The binder in this tutorial, a nanobody, covers a mostly helical surface of cobalamin biosynthesis protein CbiG from an unclassified Mesorhizobium, where charged side chains lie among nonpolar ones.

Target sequence: MELGEAMIIAGIGCRRAAGVEEILAAVRATLDHYQVAPERLAALATGSIKTGEPGIIEAAKQLNVPLKLVSSVELTKADNHALSVSERSLELTGVGSLSEAAALGAGGAGARLLGVRLAVGSVTCALAQTDGEISR

Starting nanobody: QVQLQESGGGLVQAGGSLRLSCAVSGISASSAIMYWYRQAPGKQRELVAIILRSGKTLYADSAKGRFTISRDNTKNTVYLQMDNLKPEDTAVYYCNAQRGLRSYWGQGTQVTVSS

Co-folded model of the target and the binder:
Amino acid sequence: MELGEAMIIAGIGCRRAAGVEEILAAVRATLDHYQVAPERLAALATGSIKTGEPGIIEAAKQLNVPLKLVSSVELTKADNHALSVSERSLELTGVGSLSEAAALGAGGAGARLLGVRLAVGSVTCALAQTDGEISR
Amino acid sequence: QVQLQESGGGLVQAGGSLRLSCAVSGISASSAIMYWYRQAPGKQRELVAIILRSGKTLYADSAKGRFTISRDNTKNTVYLQMDNLKPEDTAVYYCNAQRGLRSYWGQGTQVTVSS
């Protein structure tokens, strides 16, 4: 675990089999949009239903951060604090914004979104700021 | 040493077209994910278009149907063709290359669209 204290969690929503480059592009564009230095990225997060998606796994590896899988229960709780709602997301995942809910869920009780998710191709990405400390 | 140099900006009337160029040196443009961003006065920088290493292109909603990103590997240059320009497209346009964990920016080129 990096001791530099991760500050930012990137939540990822995407269709099945989204490509690694699409995911990387979405993450980097979102970090730039919110003027977040890449070094502050602590983790990628997505719903546990995305377990085994090779593009997301490879993107986390290339960004040199862990991938946190957020349970359906935690996604539902986190979705109450999401800023965006998508009918497609609700139909596919049961939450209004998978990317926002995953970022919040992975960030824990004190997490706050930096803003609404961004969509880049078939990928959405949202950023949540944690309470300033890595998960122990 | 990686350098990006944008060119092709200028003043154009609404409805007109411009082609921006981003000359890349120090790396192959095909080895990086290449982006066009723009920033209007007093606003945050916003994504316009992306070309992936594979050649696949992605666009922000504001650019879809009007702008086209492309790459010429023999000239090591990335282009942004902008058609049907609107006053809202007035901004400094920046080229960005992302290779691995490193990000490289050009200095930008001004595009001004008059009504």

All structures and binding effects described here are computed rather than measured. Residues are numbered sequentially along each chain, not by an antibody scheme, and belong to the binder unless marked as the target's. Each candidate is compared with its parent, the best design so far.

## Candidate 1: R102A

Q: What's the likely effect of R102A, in CDR3?

A: Likely a gain in binding, and this becomes the parent. Neither arginine nor alanine keeps a steady contact here. Framework Q44 gains a hydrogen bond to the backbone of target H33, so the benefit may be indirect.

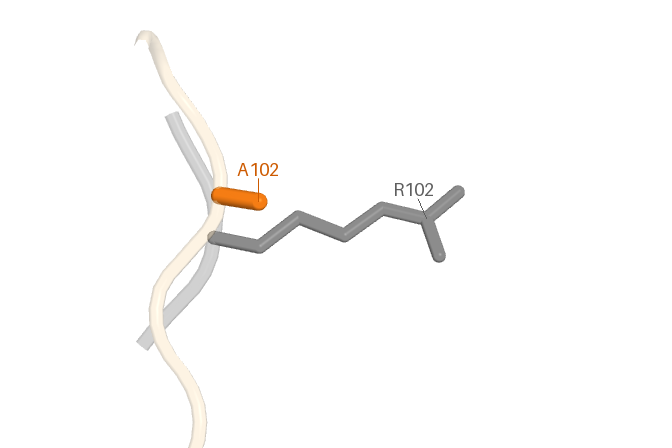
R102A, old side chain gray and new orange, with no target residue (blue in close-ups) near enough to draw. Only one of the repeated predictions is pictured each time, with dashes for its possible hydrogen bonds; the text counts only contacts that most of the models share.

## Candidate 2: S54T

Q: Does S54T, in CDR2, weaken or strengthen the binder's grip?

A: Neither: the predicted grip is essentially unchanged, and the parent stays. Serine's backbone hydrogen bond with target E21 gives way to a glancing touch, suggesting that the bond contributes little.

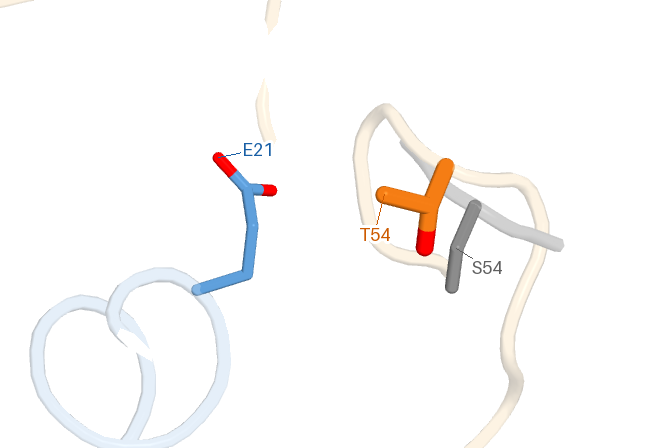
S54T beside target E21.

## Candidate 3: S54G

Q: Is S54G harmful or helpful?

A: Neither, by prediction, so serine stays. Glycine has no lasting contact with target E21, another sign that serine's bond is dispensable.

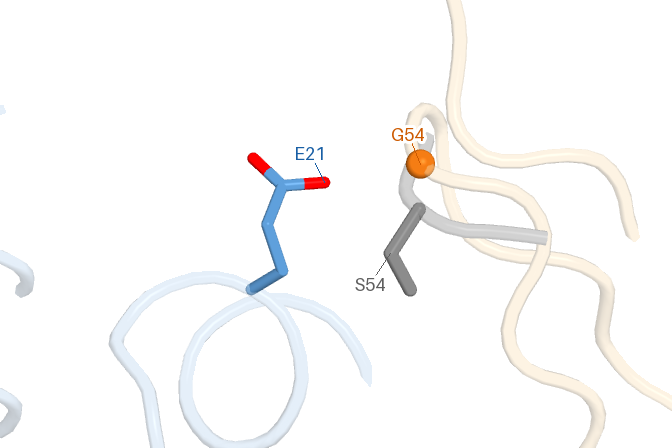
S54G with target E21.

## Candidate 4: L58P

Q: Imagine the parent with only L58P, in CDR2. How would its affinity compare?

A: Lower predicted affinity. Leucine rests against target G121, proline against target V120. Backbone hydrogen bonds from S54 to target E21 and G100 to target R28 disappear, perhaps because proline's rigid ring shifts the fit.

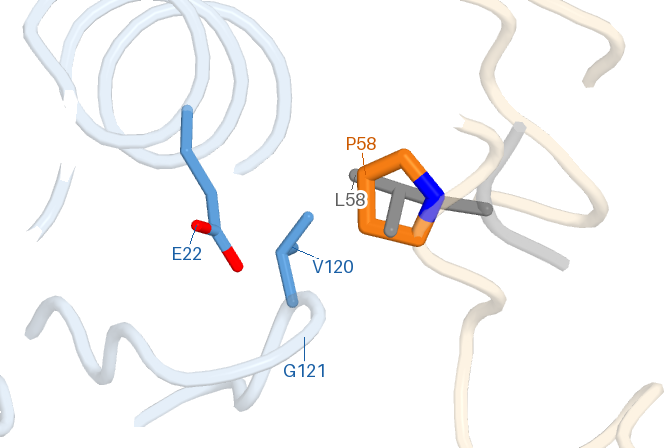
L58P near target E22, V120 and G121.

## Candidate 5: I50A

Q: Does I50A, in CDR2, give the target a stronger partner?

A: No, a far weaker one is predicted. Isoleucine covers target A25, which alanine no longer reaches. Other contacts rearrange, with framework L47 meeting target A29 and V120, but this apparently cannot replace the missing nonpolar bulk.

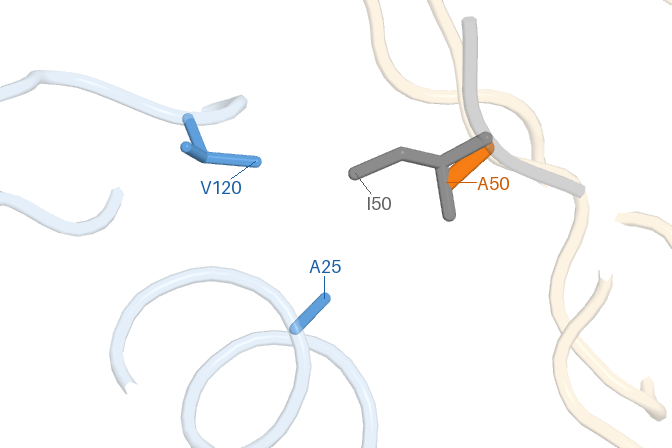
I50A with target A25 and V120.

## Candidate 6: I33A

Q: What is I33A, in CDR1, likely to do?

A: Likely reduce binding. Isoleucine lies against target E21, while alanine loses that contact. I50 also leaves target A25, and Q44 loses its bond to target H33, so I33 may support the wider fit.

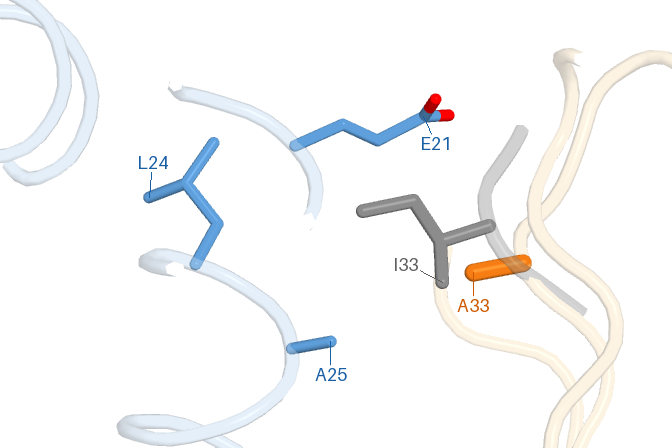
I33A near target E21, L24 and A25.

## Candidate 7: L101D

Q: Would L101D, in CDR3, loosen or tighten the grip?

A: Loosen it, as modelled. Leucine's contact with target L63 is traded for a salt bridge to target R28. Pairing charges costs both some surrounding water, so the nonpolar contact may be worth more.

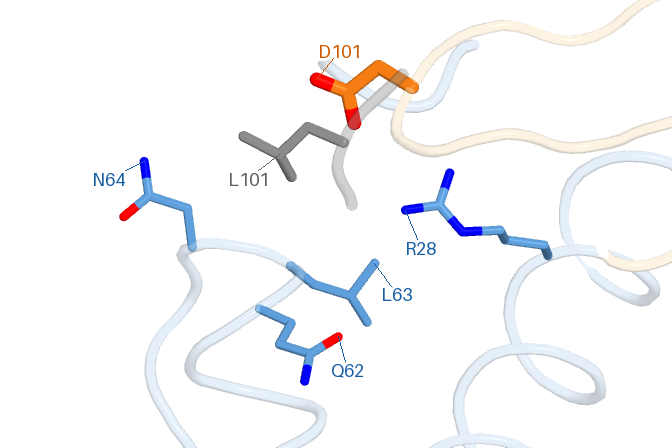
L101D among target R28, Q62, L63 and N64.

## Candidate 8: L52G and L58F

Q: Are L52G and L58F, together in CDR2, harmful or helpful?

A: Very harmful, by prediction. The parent's leucines meet target E21 and G121, respectively, but this candidate cannot be placed reliably. Lost packing at 52 or crowding at 58 could be responsible.

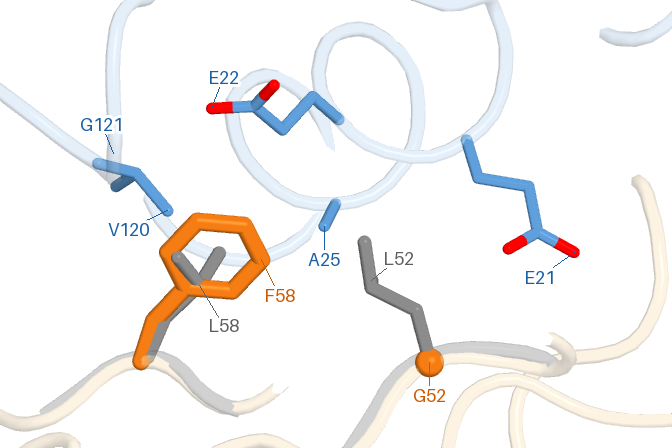
L52G and L58F laid onto the parent's pose, with target E21, E22, A25, V120 and G121.

## Candidate 9: Y35R

Q: Suppose the only change is Y35R, in CDR1. How would affinity compare?

A: Much lower affinity is expected. Tyrosine sits against target A25, whereas arginine yields no dependable binding arrangement. A flexible, charged side chain probably suits this nonpolar spot poorly.

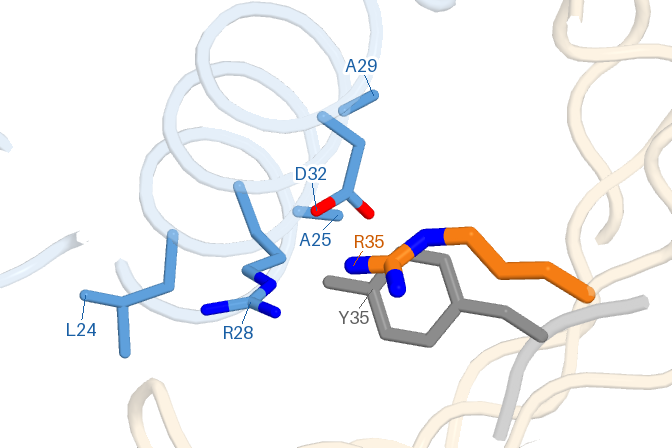
Y35R with target L24, A25, R28, A29 and D32.

## Candidate 10: L101N

Q: Could L101N make a stronger partner than the parent?

A: No, a weaker one, as computed. Asparagine hydrogen-bonds to target R28 but gives up target L63. Both charged and neutral polar replacements fall short, which points to the value of leucine's nonpolar contact.

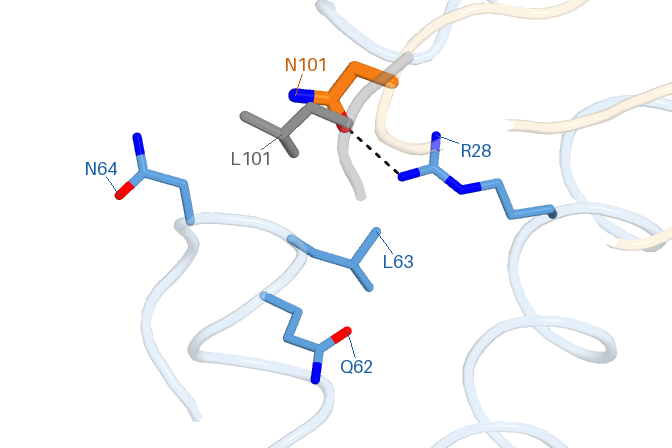
L101N among target R28, Q62, L63 and N64.

## Candidate 11: Y35W

Q: What's the likely effect of Y35W?

A: Likely no real change, so tyrosine stays. Tryptophan extends the contact from target A25 to target R28 and A29, and hydrogen bonds form elsewhere. Losses may offset these gains, including R45's salt bridge to target D32 and I50's contact with target A25.

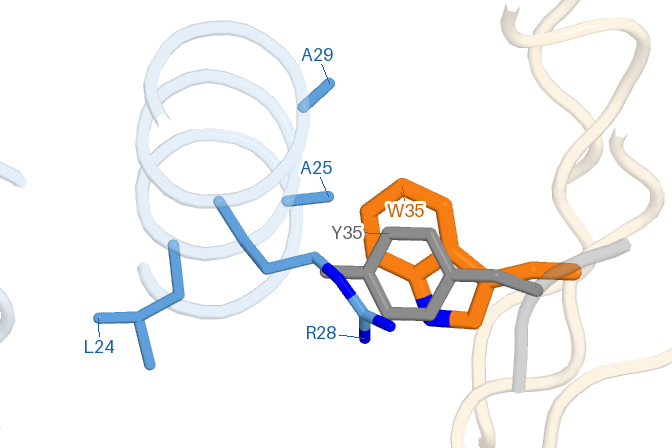
Y35W beside target L24, A25, R28 and A29.

## Candidate 12: Y35I

Q: Does Y35I weaken or strengthen the grip?

A: It greatly weakens the predicted grip. Tyrosine covers target A25, but with isoleucine no trustworthy complex emerges. Since tryptophan is tolerated and arginine is not, this position seems to need a broad aromatic ring, beyond simply being nonpolar.

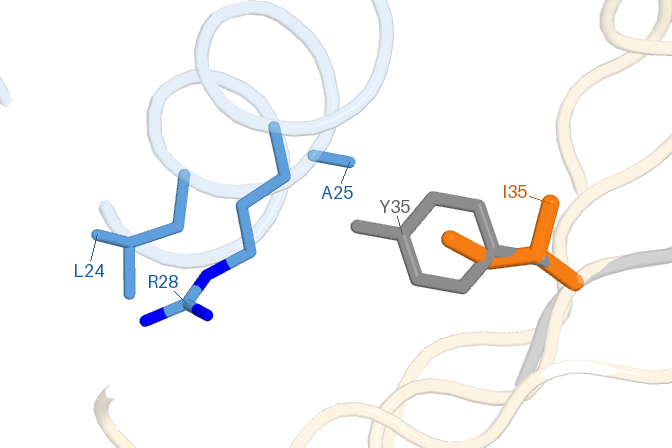
Y35I with target L24, A25 and R28.

## Candidate 13: L52V and R53W

Q: Is pairing L52V with R53W, in CDR2, harmful or helpful?

A: Harmful, the prediction says. Valine still touches target E21. Tryptophan replaces arginine's salt bridge to that glutamate with a hydrogen bond and reaches target L24. The contacts do not clearly explain the loss, and neither change can be blamed alone.

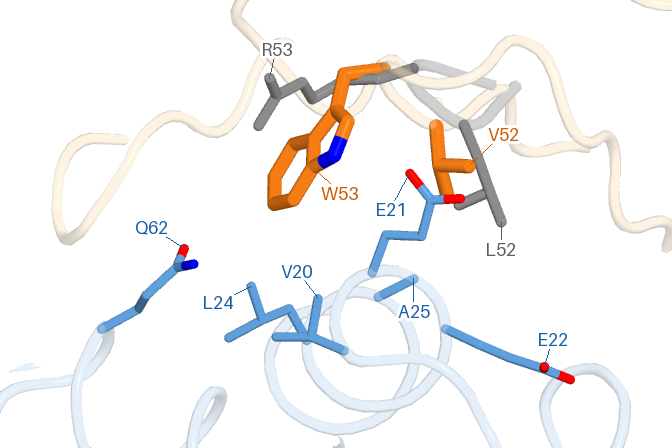
L52V and R53W with nearby target residues, including E21, L24 and A25.

## Candidate 14: R53T

Q: Picture the parent with R53T alone. How would its affinity compare?

A: Higher predicted affinity, making this the new parent. Threonine keeps the packing and backbone hydrogen bond with target E21, and exchanges the salt bridge for another hydrogen bond. A short polar side chain may hold this glutamate while sacrificing less freedom of motion than arginine.

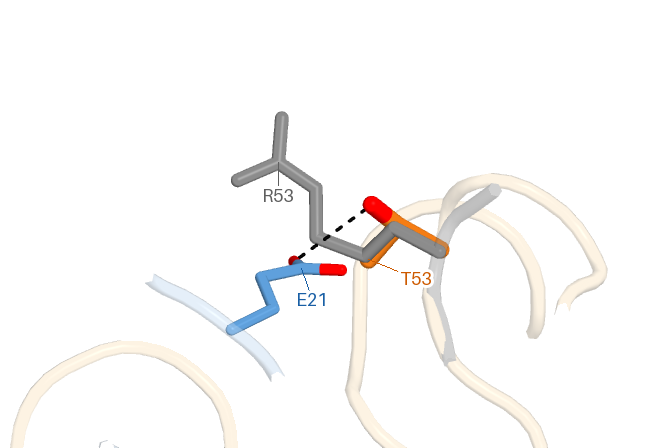
R53T beside target E21.

## Candidate 15: T53D and L58V

Q: Do T53D and L58V give the target a stronger partner?

A: No, a much weaker one is expected. In the parent, T53 bonds to target E21 and L58 only grazes the target; the candidate's placement is uncertain. Repulsion between aspartate and target E21 is plausible, though valine may contribute.

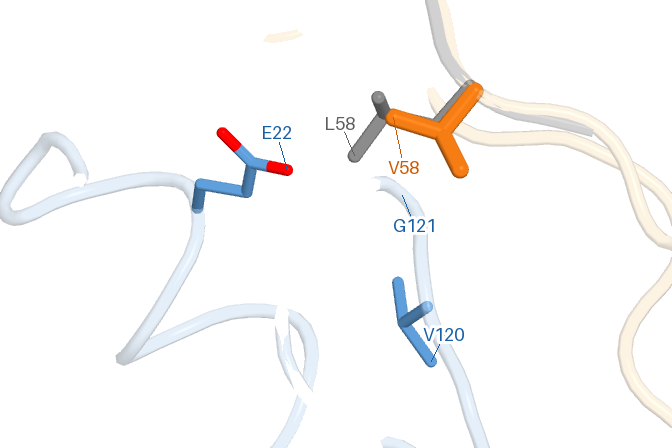
L58V laid onto the parent's pose, with target E22, V120 and G121.

## Candidate 16: S54K and L58I

Q: What's the likely effect of S54K with L58I?

A: Likely a gain in binding, and both changes carry forward. Lysine, like serine in this parent, only brushes target E21. Isoleucine settles against target V120, which leucine merely skims. That nonpolar contact could explain the gain, but neither change is tested separately.

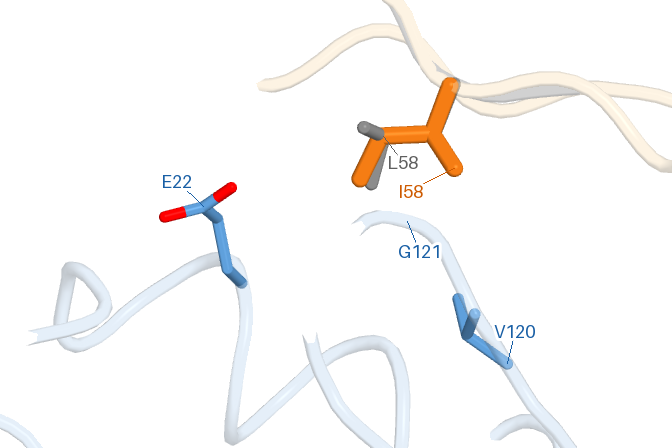
L58I near target E22, V120 and G121.

## Candidate 17: I33A

Q: In this updated parent, does I33A weaken or strengthen the grip?

A: Weakens it, as modelled, so isoleucine stays. Packing against target E21 fades to a faint touch, and I50 again leaves target A25, supporting the idea that the two isoleucines work together.

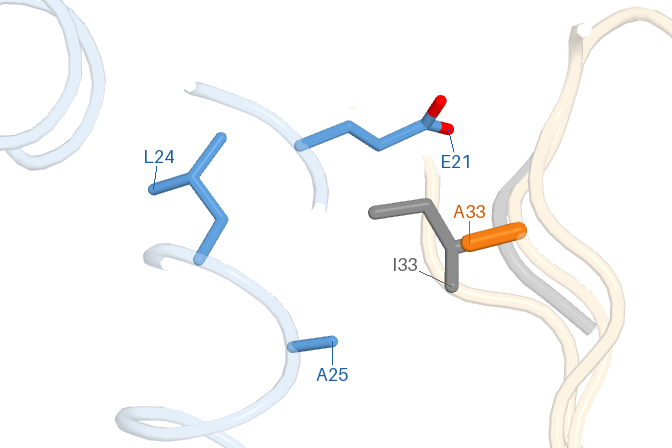
I33A with target E21, L24 and A25.

## What this target wants

The best design is candidate 16, which carries R53T, S54K, L58I and R102A and is predicted to bind far better than the starting nanobody.

Final sequence: QVQLQESGGGLVQAGGSLRLSCAVSGISASSAIMYWYRQAPGKQRELVAIILTKGKTIYADSAKGRFTISRDNTKNTVYLQMDNLKPEDTAVYYCNAQRGLASYWGQGTQVTVSS

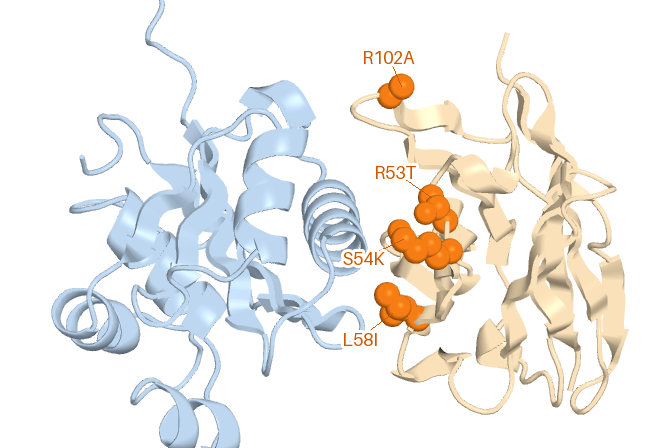
The final complex, with the target pale blue, the binder pale orange and side chains that differ from the start as orange spheres.

The predictions favor substantial, largely nonpolar side chains against the target's helices: an aromatic ring at 35 and isoleucine at 50 over target A25, isoleucine at 33 against target E21, and leucine at 101 against target L63. They also favor threonine at 53, hydrogen-bonded to target E21, and alanine over arginine at 102. Isoleucine at 58, on target V120, is favored together with lysine at 54, an otherwise tolerant position.

Other modelled contacts are never probed individually. Y37, R45 and W105 surround target D32, Q44 bonds to target H33, L52 meets target E21, K56 pairs with target E22, and Q98 bonds to target R28.

The predictions argue against trimming 33 or 50 to alanine, removing the ring at 35, placing proline at 58, or trading leucine's packing at 101 for a polar bond. More tentatively, they also disfavor an acidic side chain at 53, facing target E21.